Fitting a nanobody to a putative pre-16S rRNA nuclease

The chemical problem at this site is that oily and charged surfaces lie side by side. A strand and its neighbouring loop expose aromatic rings, flanked by aspartates, helical glutamates and a few arginines. A binder has to cover the rings without burying a charge that lacks a partner. The target is a putative pre-16S rRNA nuclease from the Parcubacteria group, possibly just one domain of it.

Target: MVILGLDYGDRYVGVALTDPDGEFTYRFGTIDQKRDDVLEEVQILIEEESVKKIVVGMPQGLRANETEQTQKTRAFVERLREEFGDTIELAEQTEIFSSAEARRIIEEEGGRKEEEHAEAARLVLESYIKKEIIKK

Starting nanobody: EVQLVESGGGVVQPGGSLRLSCVASRISIRDSVFAWYRQTPGNQRDWLATIDIVSSAGYADSVKGRFTVSRDNAKNTVYLQMNSLRPEDTALYYCRDPYNRYWGQGTLVTVSS

Computed backbone of the complex, before any changes:
């Protein structure tokens, strides 16, 4: 099944997807919330890519700013649940990487700086899938 | 108007090779996701390969090790190199741009002795 990964931020939402078998994670792109409505864009992805599950990266940290971002991200997850929860399974995945780490990976692969958000979303998906494989 | 045009299909013997091309017009393939699918009559389109926005690639188990997706930004073209072809690879092959929501019209591959 196709799984959608999201890295939610104030302006940019990173987007990654799996292949239809749910094994390969790939960087899809970034939603700029100043241009586009994130829920409308997610709805389009659900329809066009036949998404069955959404995984949202959950910031985890020891600093106040990270706690504030966690609250914003949880509010976003509740918006997703209200809009799509009848047909889409929602999951949260603790982010175990930094923004600098996502940027470094993109740079090593020859990507542009702006693509770091999509890599962050891919790392969320990759971590989720690894955890699900271990449970089995 | 944006178009994806596949080419390179044809008739080939088992064990043979073909390279499919998907030429995009009016959009850049640079920094975009592209995928290859195939379809046999009466069935849904099956996913084969995806190349992501930084050209990392993934493959369905049925083609892993035999097929390779790549892009050439200068030619605005995505490729599917198909090696060790089998009769069950006979299908209509499509490229897809999921971000812009376009499908090509398809190119037919027939693998028969």
């Amino acid at each position: 099944m196709v799984i959608l990964g999201l890295d939610y931020g104030d302006r940019y939402v990173g987007v990654a997807l799996t292949d239809p078998d749910g094994e390969f994670t790939y960087r899809f792109g970034t939603i700029d919330q100043k241009r586009d409505d994130v829920l409308e864009e997610v709805q389009i992805l659900i329809e066009e890519e036949s998404v069955k599950k959404i995984v949202v990266g959950m910031p985890q940290g020891l600093r106040a700013n990270e706690t504030e971002q966690t609250q914003k991200t949880r509010a976003f997850v509740e918006r997703l649940r209200e809009e799509f929860g009848d047909t889409i399974e929602l999951a949260e995945q603790t982010e175990i990487f930094s923004s600098a780490e996502a940027r470094r990976i993109i740079e090593e692969e020859g990507g542009r700086k702006e693509e770091e958000h999509a890599e962050a979303a891919r790392l969320v998906l990759e971590s989720y899938i690894k955890k699900e494989i271990i449970k089995k | 108007e944006v178009q994806l045009v596949e080419s390179g299909g044809g008739v080939v013997q088992p064990g043979g090779s073909l390279r499919l091309s998907c030429v995009a017009s009016r959009i850049s393939i640079r920094d975009s996701v592209f995928a290859w699918y195939r379809q046999t009559p009466g069935n849904q389109r099956d996913w084969l390969a995806t190349i992501d926005i930084v050209s990392s690639a993934g493959y369905a188990d049925s083609v892993k090790g035999r097929f390779t997706v790549s892009r050439d930004n200068a030619k605005n073209t995505v490729y599917l190199q198909m090696n060790s072809l089998r009769p069950e690879d006979t299908a209509l092959y499509y490229c897809r741009d999921p971000y812009n929501r376009y499908w090509g019209q398809g190119t037919l591959v027939t693998v028969s002795s």

All structures and binding effects here are computed, and none is a laboratory measurement. Residues are numbered sequentially along each chain, not by an antibody scheme.

At the start, the nanobody's CDR2 loop lies against target F24, Y26 and R27, while CDR3 covers target F28 and reaches I44, E48 and E49. Each step makes substitutions in the reference, meaning the best design so far.

Step 1. With A57S in CDR2 and R96K and P98I in CDR3, the predicted association improves greatly. K96 keeps the salt bridges to target E48 and E49, though it loses a backbone hydrogen bond. I98 rests on target F28 as proline did and also reaches E49, so wider packing may contribute. Position 57 only grazes the target either way. All three substitutions enter the reference.

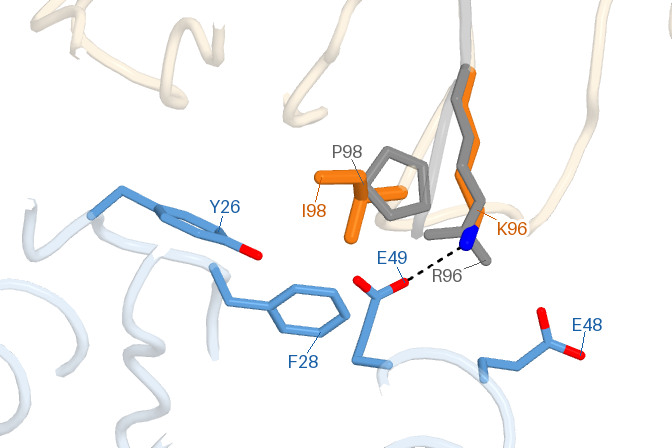
R96K and P98I near target F28, E48 and E49, with old side chains gray, new ones orange and target residues blue. Dashes in these pictures mark polar contacts in a single prediction; the description keeps to bonds found in a majority of the models.

Step 2. S28L and R30K in CDR1, with K96R, leave the binder predicted to bind less tightly. Position 28 has no steady contact, and K30 gives up packing against target R112. R96 regains its hydrogen bond to the backbone of target E48, but binder I98 loses touch with target E49. An extra hydrogen bond is no guarantee of progress, and the reference stays.

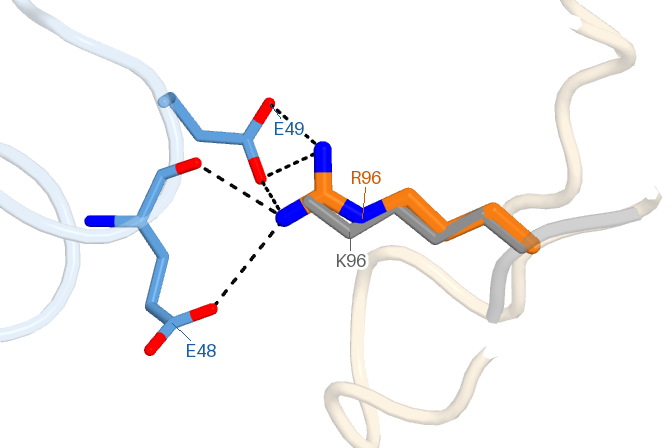
K96R beside target E48 and E49.

Step 3. When it comes to R30F, S56N and Y99F, computed binding gets much worse. F30 leaves target R112, while N56 settles on target F24 and F99 touches R27 as well as F28. Binder D52 loses its packing on target Y26 and R27 and its hydrogen bond to the R27 backbone. No single culprit stands out, and nothing is kept.

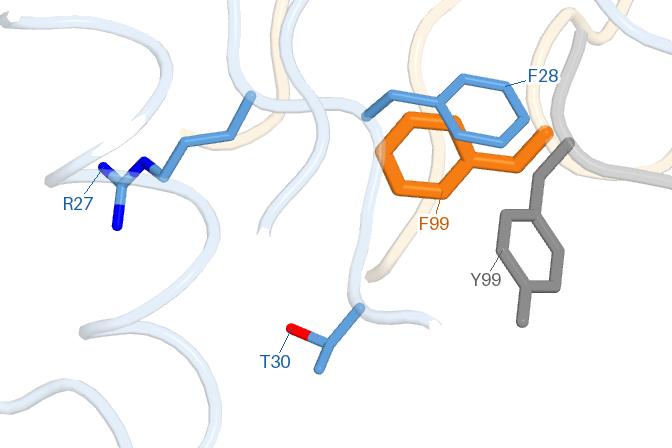
Y99F with target R27, F28 and T30.

Step 4. With G58S, I98L and R101Y, the modelled association deteriorates sharply. In the reference, G58 grazes target F24, I98 lies on F28 and E49, and R101 lies on I44 and E48. The variant cannot be placed reliably on the target, so there are no new contacts to explain the loss. It is set aside.

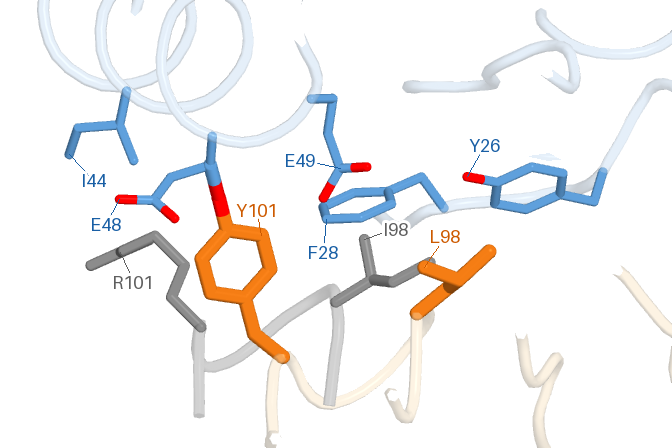
R101Y and I98L near target F28, I44, E48 and E49.

Step 5. D52E, S56R and Y99F are expected to leave the binder binding far less tightly. The longer E52 keeps its salt bridge to target R27 but comes close to the acidic E109. R56 pairs with target E109, yet sits near the positive R27 and R122. Binder I53 and V54 both lose packing on target R27, which suggests a poorer fit for CDR2. The reference is unchanged.

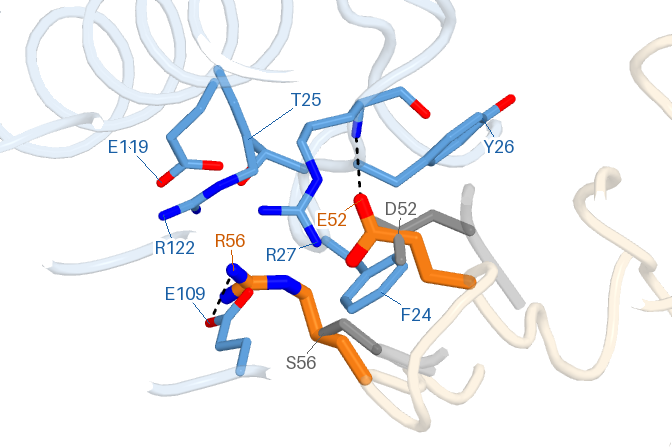
S56R and D52E among target F24, R27, E109 and R122.

Step 6. For S56R with G58N, predicted binding gets much worse. Both new side chains pack on target F24, which their predecessors only brushed, and N58 hydrogen bonds to target D19. However, R56 approaches target R122, and binder T50 and D52 lose contacts with target F24, Y26 and R27. The gains may come at the neighbours' expense, and the pair is not adopted.

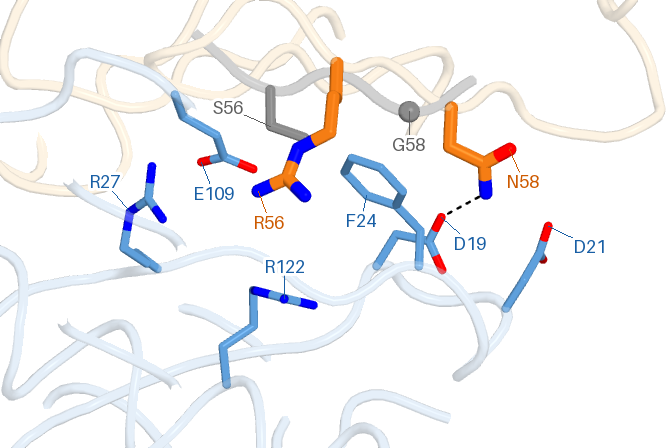
S56R and G58N near target D19, F24 and R122.

Step 7. With D52Q and S57R, the association seems to deteriorate severely in the model. Glutamine lacks the charge that pairs D52 with target R27, and arginine adds bulk where serine hardly meets target F24. Either could matter, but no dependable pose emerges to show which. The reference stands.

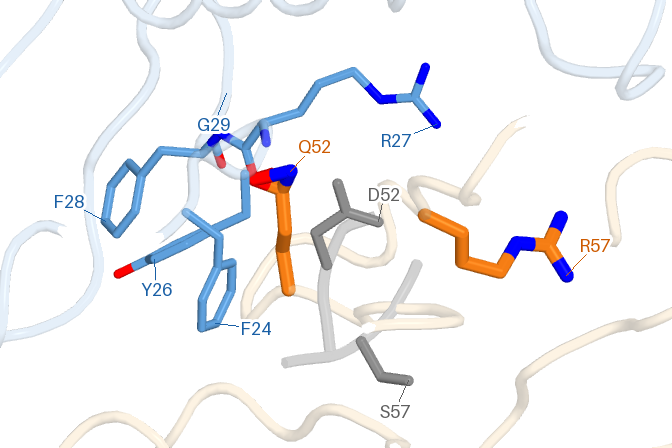
D52Q and S57R near target F24, Y26 and R27.

Step 8. Probably, D52G, V54I and G58D leave the binder binding much less tightly, and again the predicted placement is unreliable. Glycine removes the side chain that pairs with target R27, while isoleucine enlarges a residue already against target R27, I106 and G111. D58 could bring an acid near target D19, though that is conjecture. None is retained.

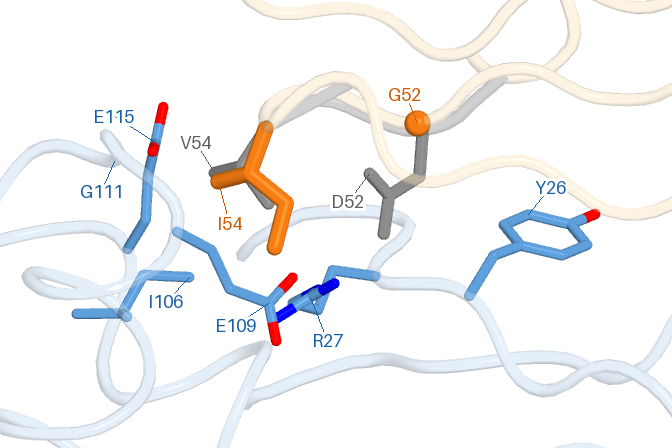
V54I and D52G near target R27, I106 and G111, with the variant laid onto the earlier design's pose.

Step 9. When it comes to S56R with Y99R, computed binding gets better. R99 still packs on target F28, and adds a hydrogen bond to its backbone and a salt bridge to E115. Arginine suits such a border, having a long hydrocarbon stem and a charged tip. R56 covers target F24 despite the nearby R27 and R122. Since S56R also appears in two losing variants, R99 is the likelier contributor, though it is not tested alone. Binder D52 loses the same contacts as in step 3, so those appear dispensable. Both substitutions join the reference.

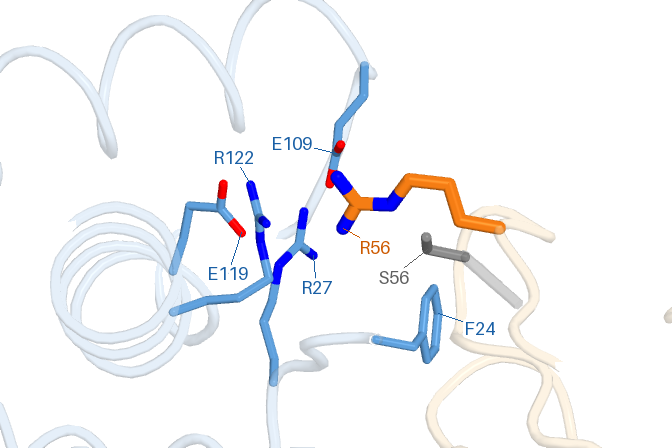
S56R with target F24, R27 and R122.

Step 10. With R56D and K96R, the predicted association deteriorates. D56 still touches target F24 and removes the like-charge pairings with R27 and R122, while R96 keeps the salt bridge to target E49. The contacts do not explain this loss, although both variants that restore R96 fare worse. Neither substitution is kept.

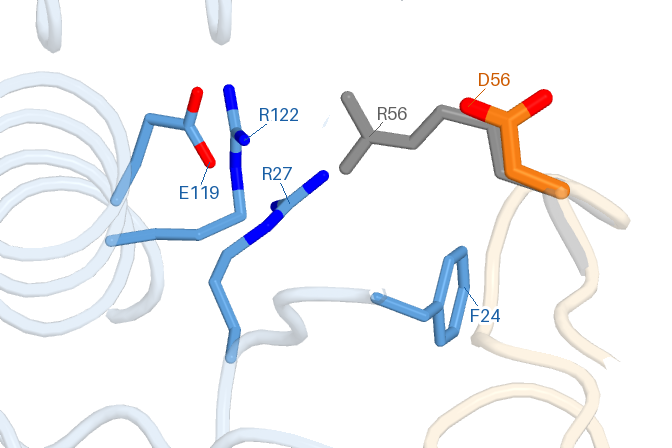
R56D beside target F24, R27 and R122.

Step 11. V33N, T50I and S57D leave the binder binding less tightly, by prediction. N33 in CDR1 stays on target Y26 and adds a hydrogen bond to the R27 backbone. I50 covers target F24 and Y26 as threonine did, and D57 remains peripheral. Burying a polar amide in place of valine may cost more than the bond repays. The reference holds.

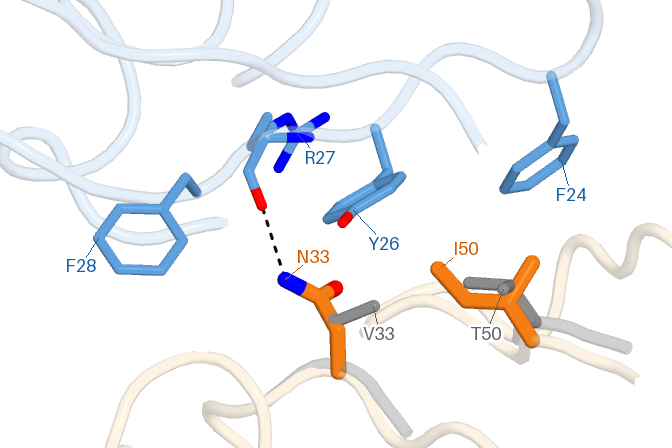
V33N and T50I against target F24, Y26 and R27.

Step 12. For D31E, T50L and R101K, modelled binding stays about where it was. E31 preserves the salt bridge to target R112 but nears the acidic E115. L50 keeps the same aromatic partners, and K101 touches target I44 as well as E48. These conservative exchanges seem to be tolerated or to cancel out, and are not carried forward.

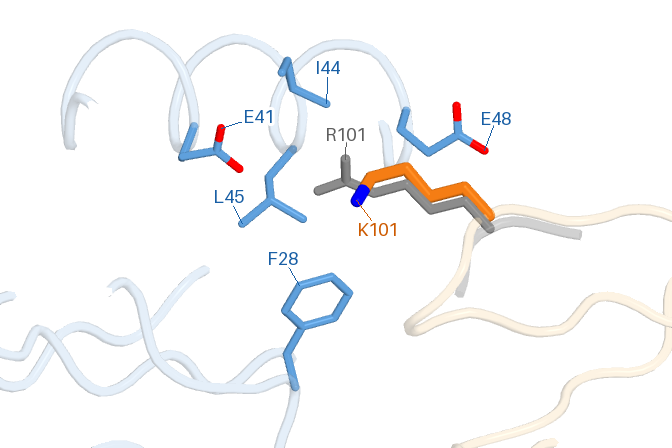
R101K near target I44, L45 and E48.

Step 13. With I29V, G58N and R101F, the computed association improves. Where R101 touched only target E48, F101 also covers F28, I44 and L45, a nonpolar patch well suited to a ring. N58 packs on target F24 and hydrogen bonds to D19 and D21, and binder T50 now bonds to D19 too. V29 has no steady contact. G58N was part of a loss in step 6, so its value may depend on context. The three substitutions enter the reference together.

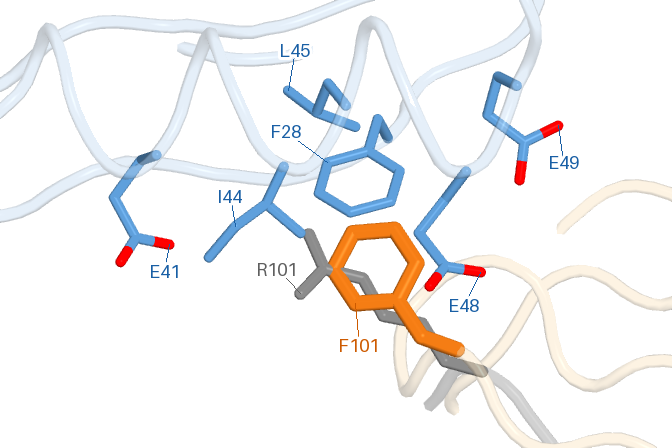
R101F with target F28, I44, L45 and E48.

Step 14. R56D, S57A and N58W are predicted to leave the binder binding far less tightly. In the reference, R56 hydrogen bonds to the backbone of target T25, and N58 to target D19 and D21. Aspartate and bulky tryptophan are unlikely to reproduce that network, but the variant has no trustworthy pose in which to check. It is discarded.

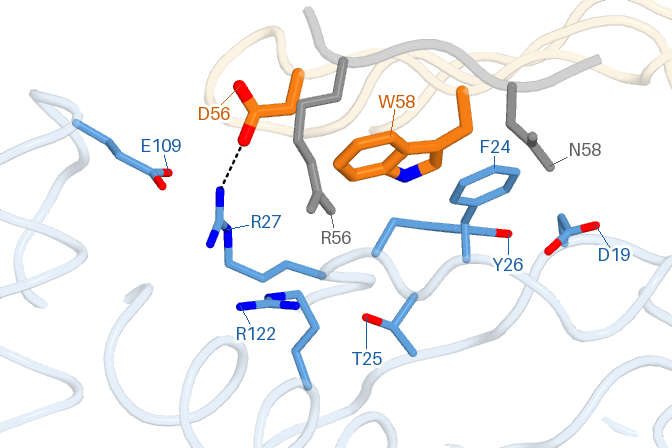
N58W and R56D near target D19, F24 and T25.

Step 15. When it comes to I53L, R56A and I98L, predicted binding gets much worse. The binder shifts, and L53 reaches target F28 and E115 besides R27. A56 gives up target F24 and T25, L98 keeps Y26 but loses F28, and binder T50 and N58 lose their bonds to target D19. Losing several anchors at once plausibly explains the drop, and the reference stays.

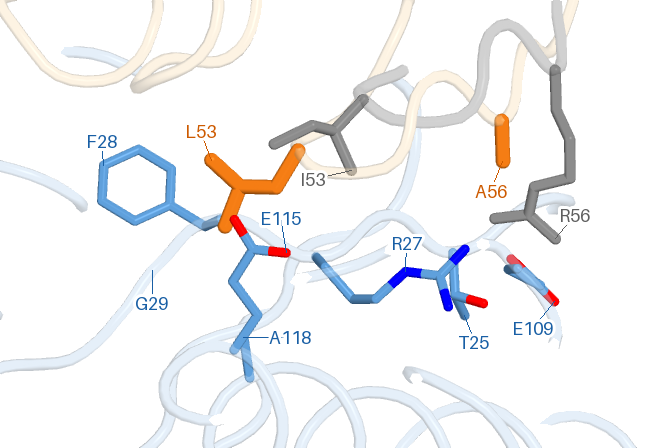
I53L and R56A near target T25, R27, F28 and E115.

The best design overall is that of step 13, carrying I29V, S56R, A57S, G58N, R96K, P98I, Y99R and R101F. It is predicted to bind far better than the start, with a confidently modelled interface.

Final nanobody: EVQLVESGGGVVQPGGSLRLSCVASRISVRDSVFAWYRQTPGNQRDWLATIDIVSRSNYADSVKGRFTVSRDNAKNTVYLQMNSLRPEDTALYYCKDIRNFYWGQGTLVTVSS

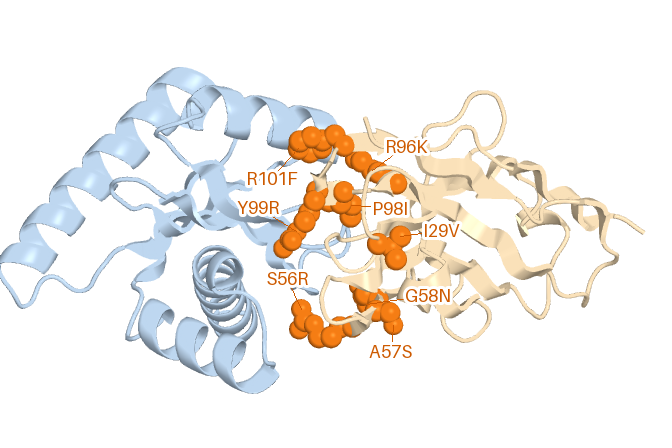
The whole final complex, with the target pale blue, the binder pale orange and side chains that differ from the start as orange spheres.

The predictions favor nonpolar cover at the centre of this site: binder V33 and I98 on target Y26, I98 and F101 on F28, and F101 on I44 and L45. Binder I53 lies along target R27, and framework W47 rests on target D19 and P20. Around this core they favor positive charges and hydrogen-bond donors, with binder K96 at target E48 and E49, R99 at E115, T50 and N58 at the D19 loop, and R56 across F24 to the T25 backbone.

Substitutions to treat warily are arginine at binder position 96, acid or alanine at 56, leucine at 98 and phenylalanine at 99. The same goes for replacing binder D52, although it is not among the final design's main contacts. Each appears only in variants predicted to be weaker, but always alongside other substitutions, so these cautions apply most firmly to the combinations tried.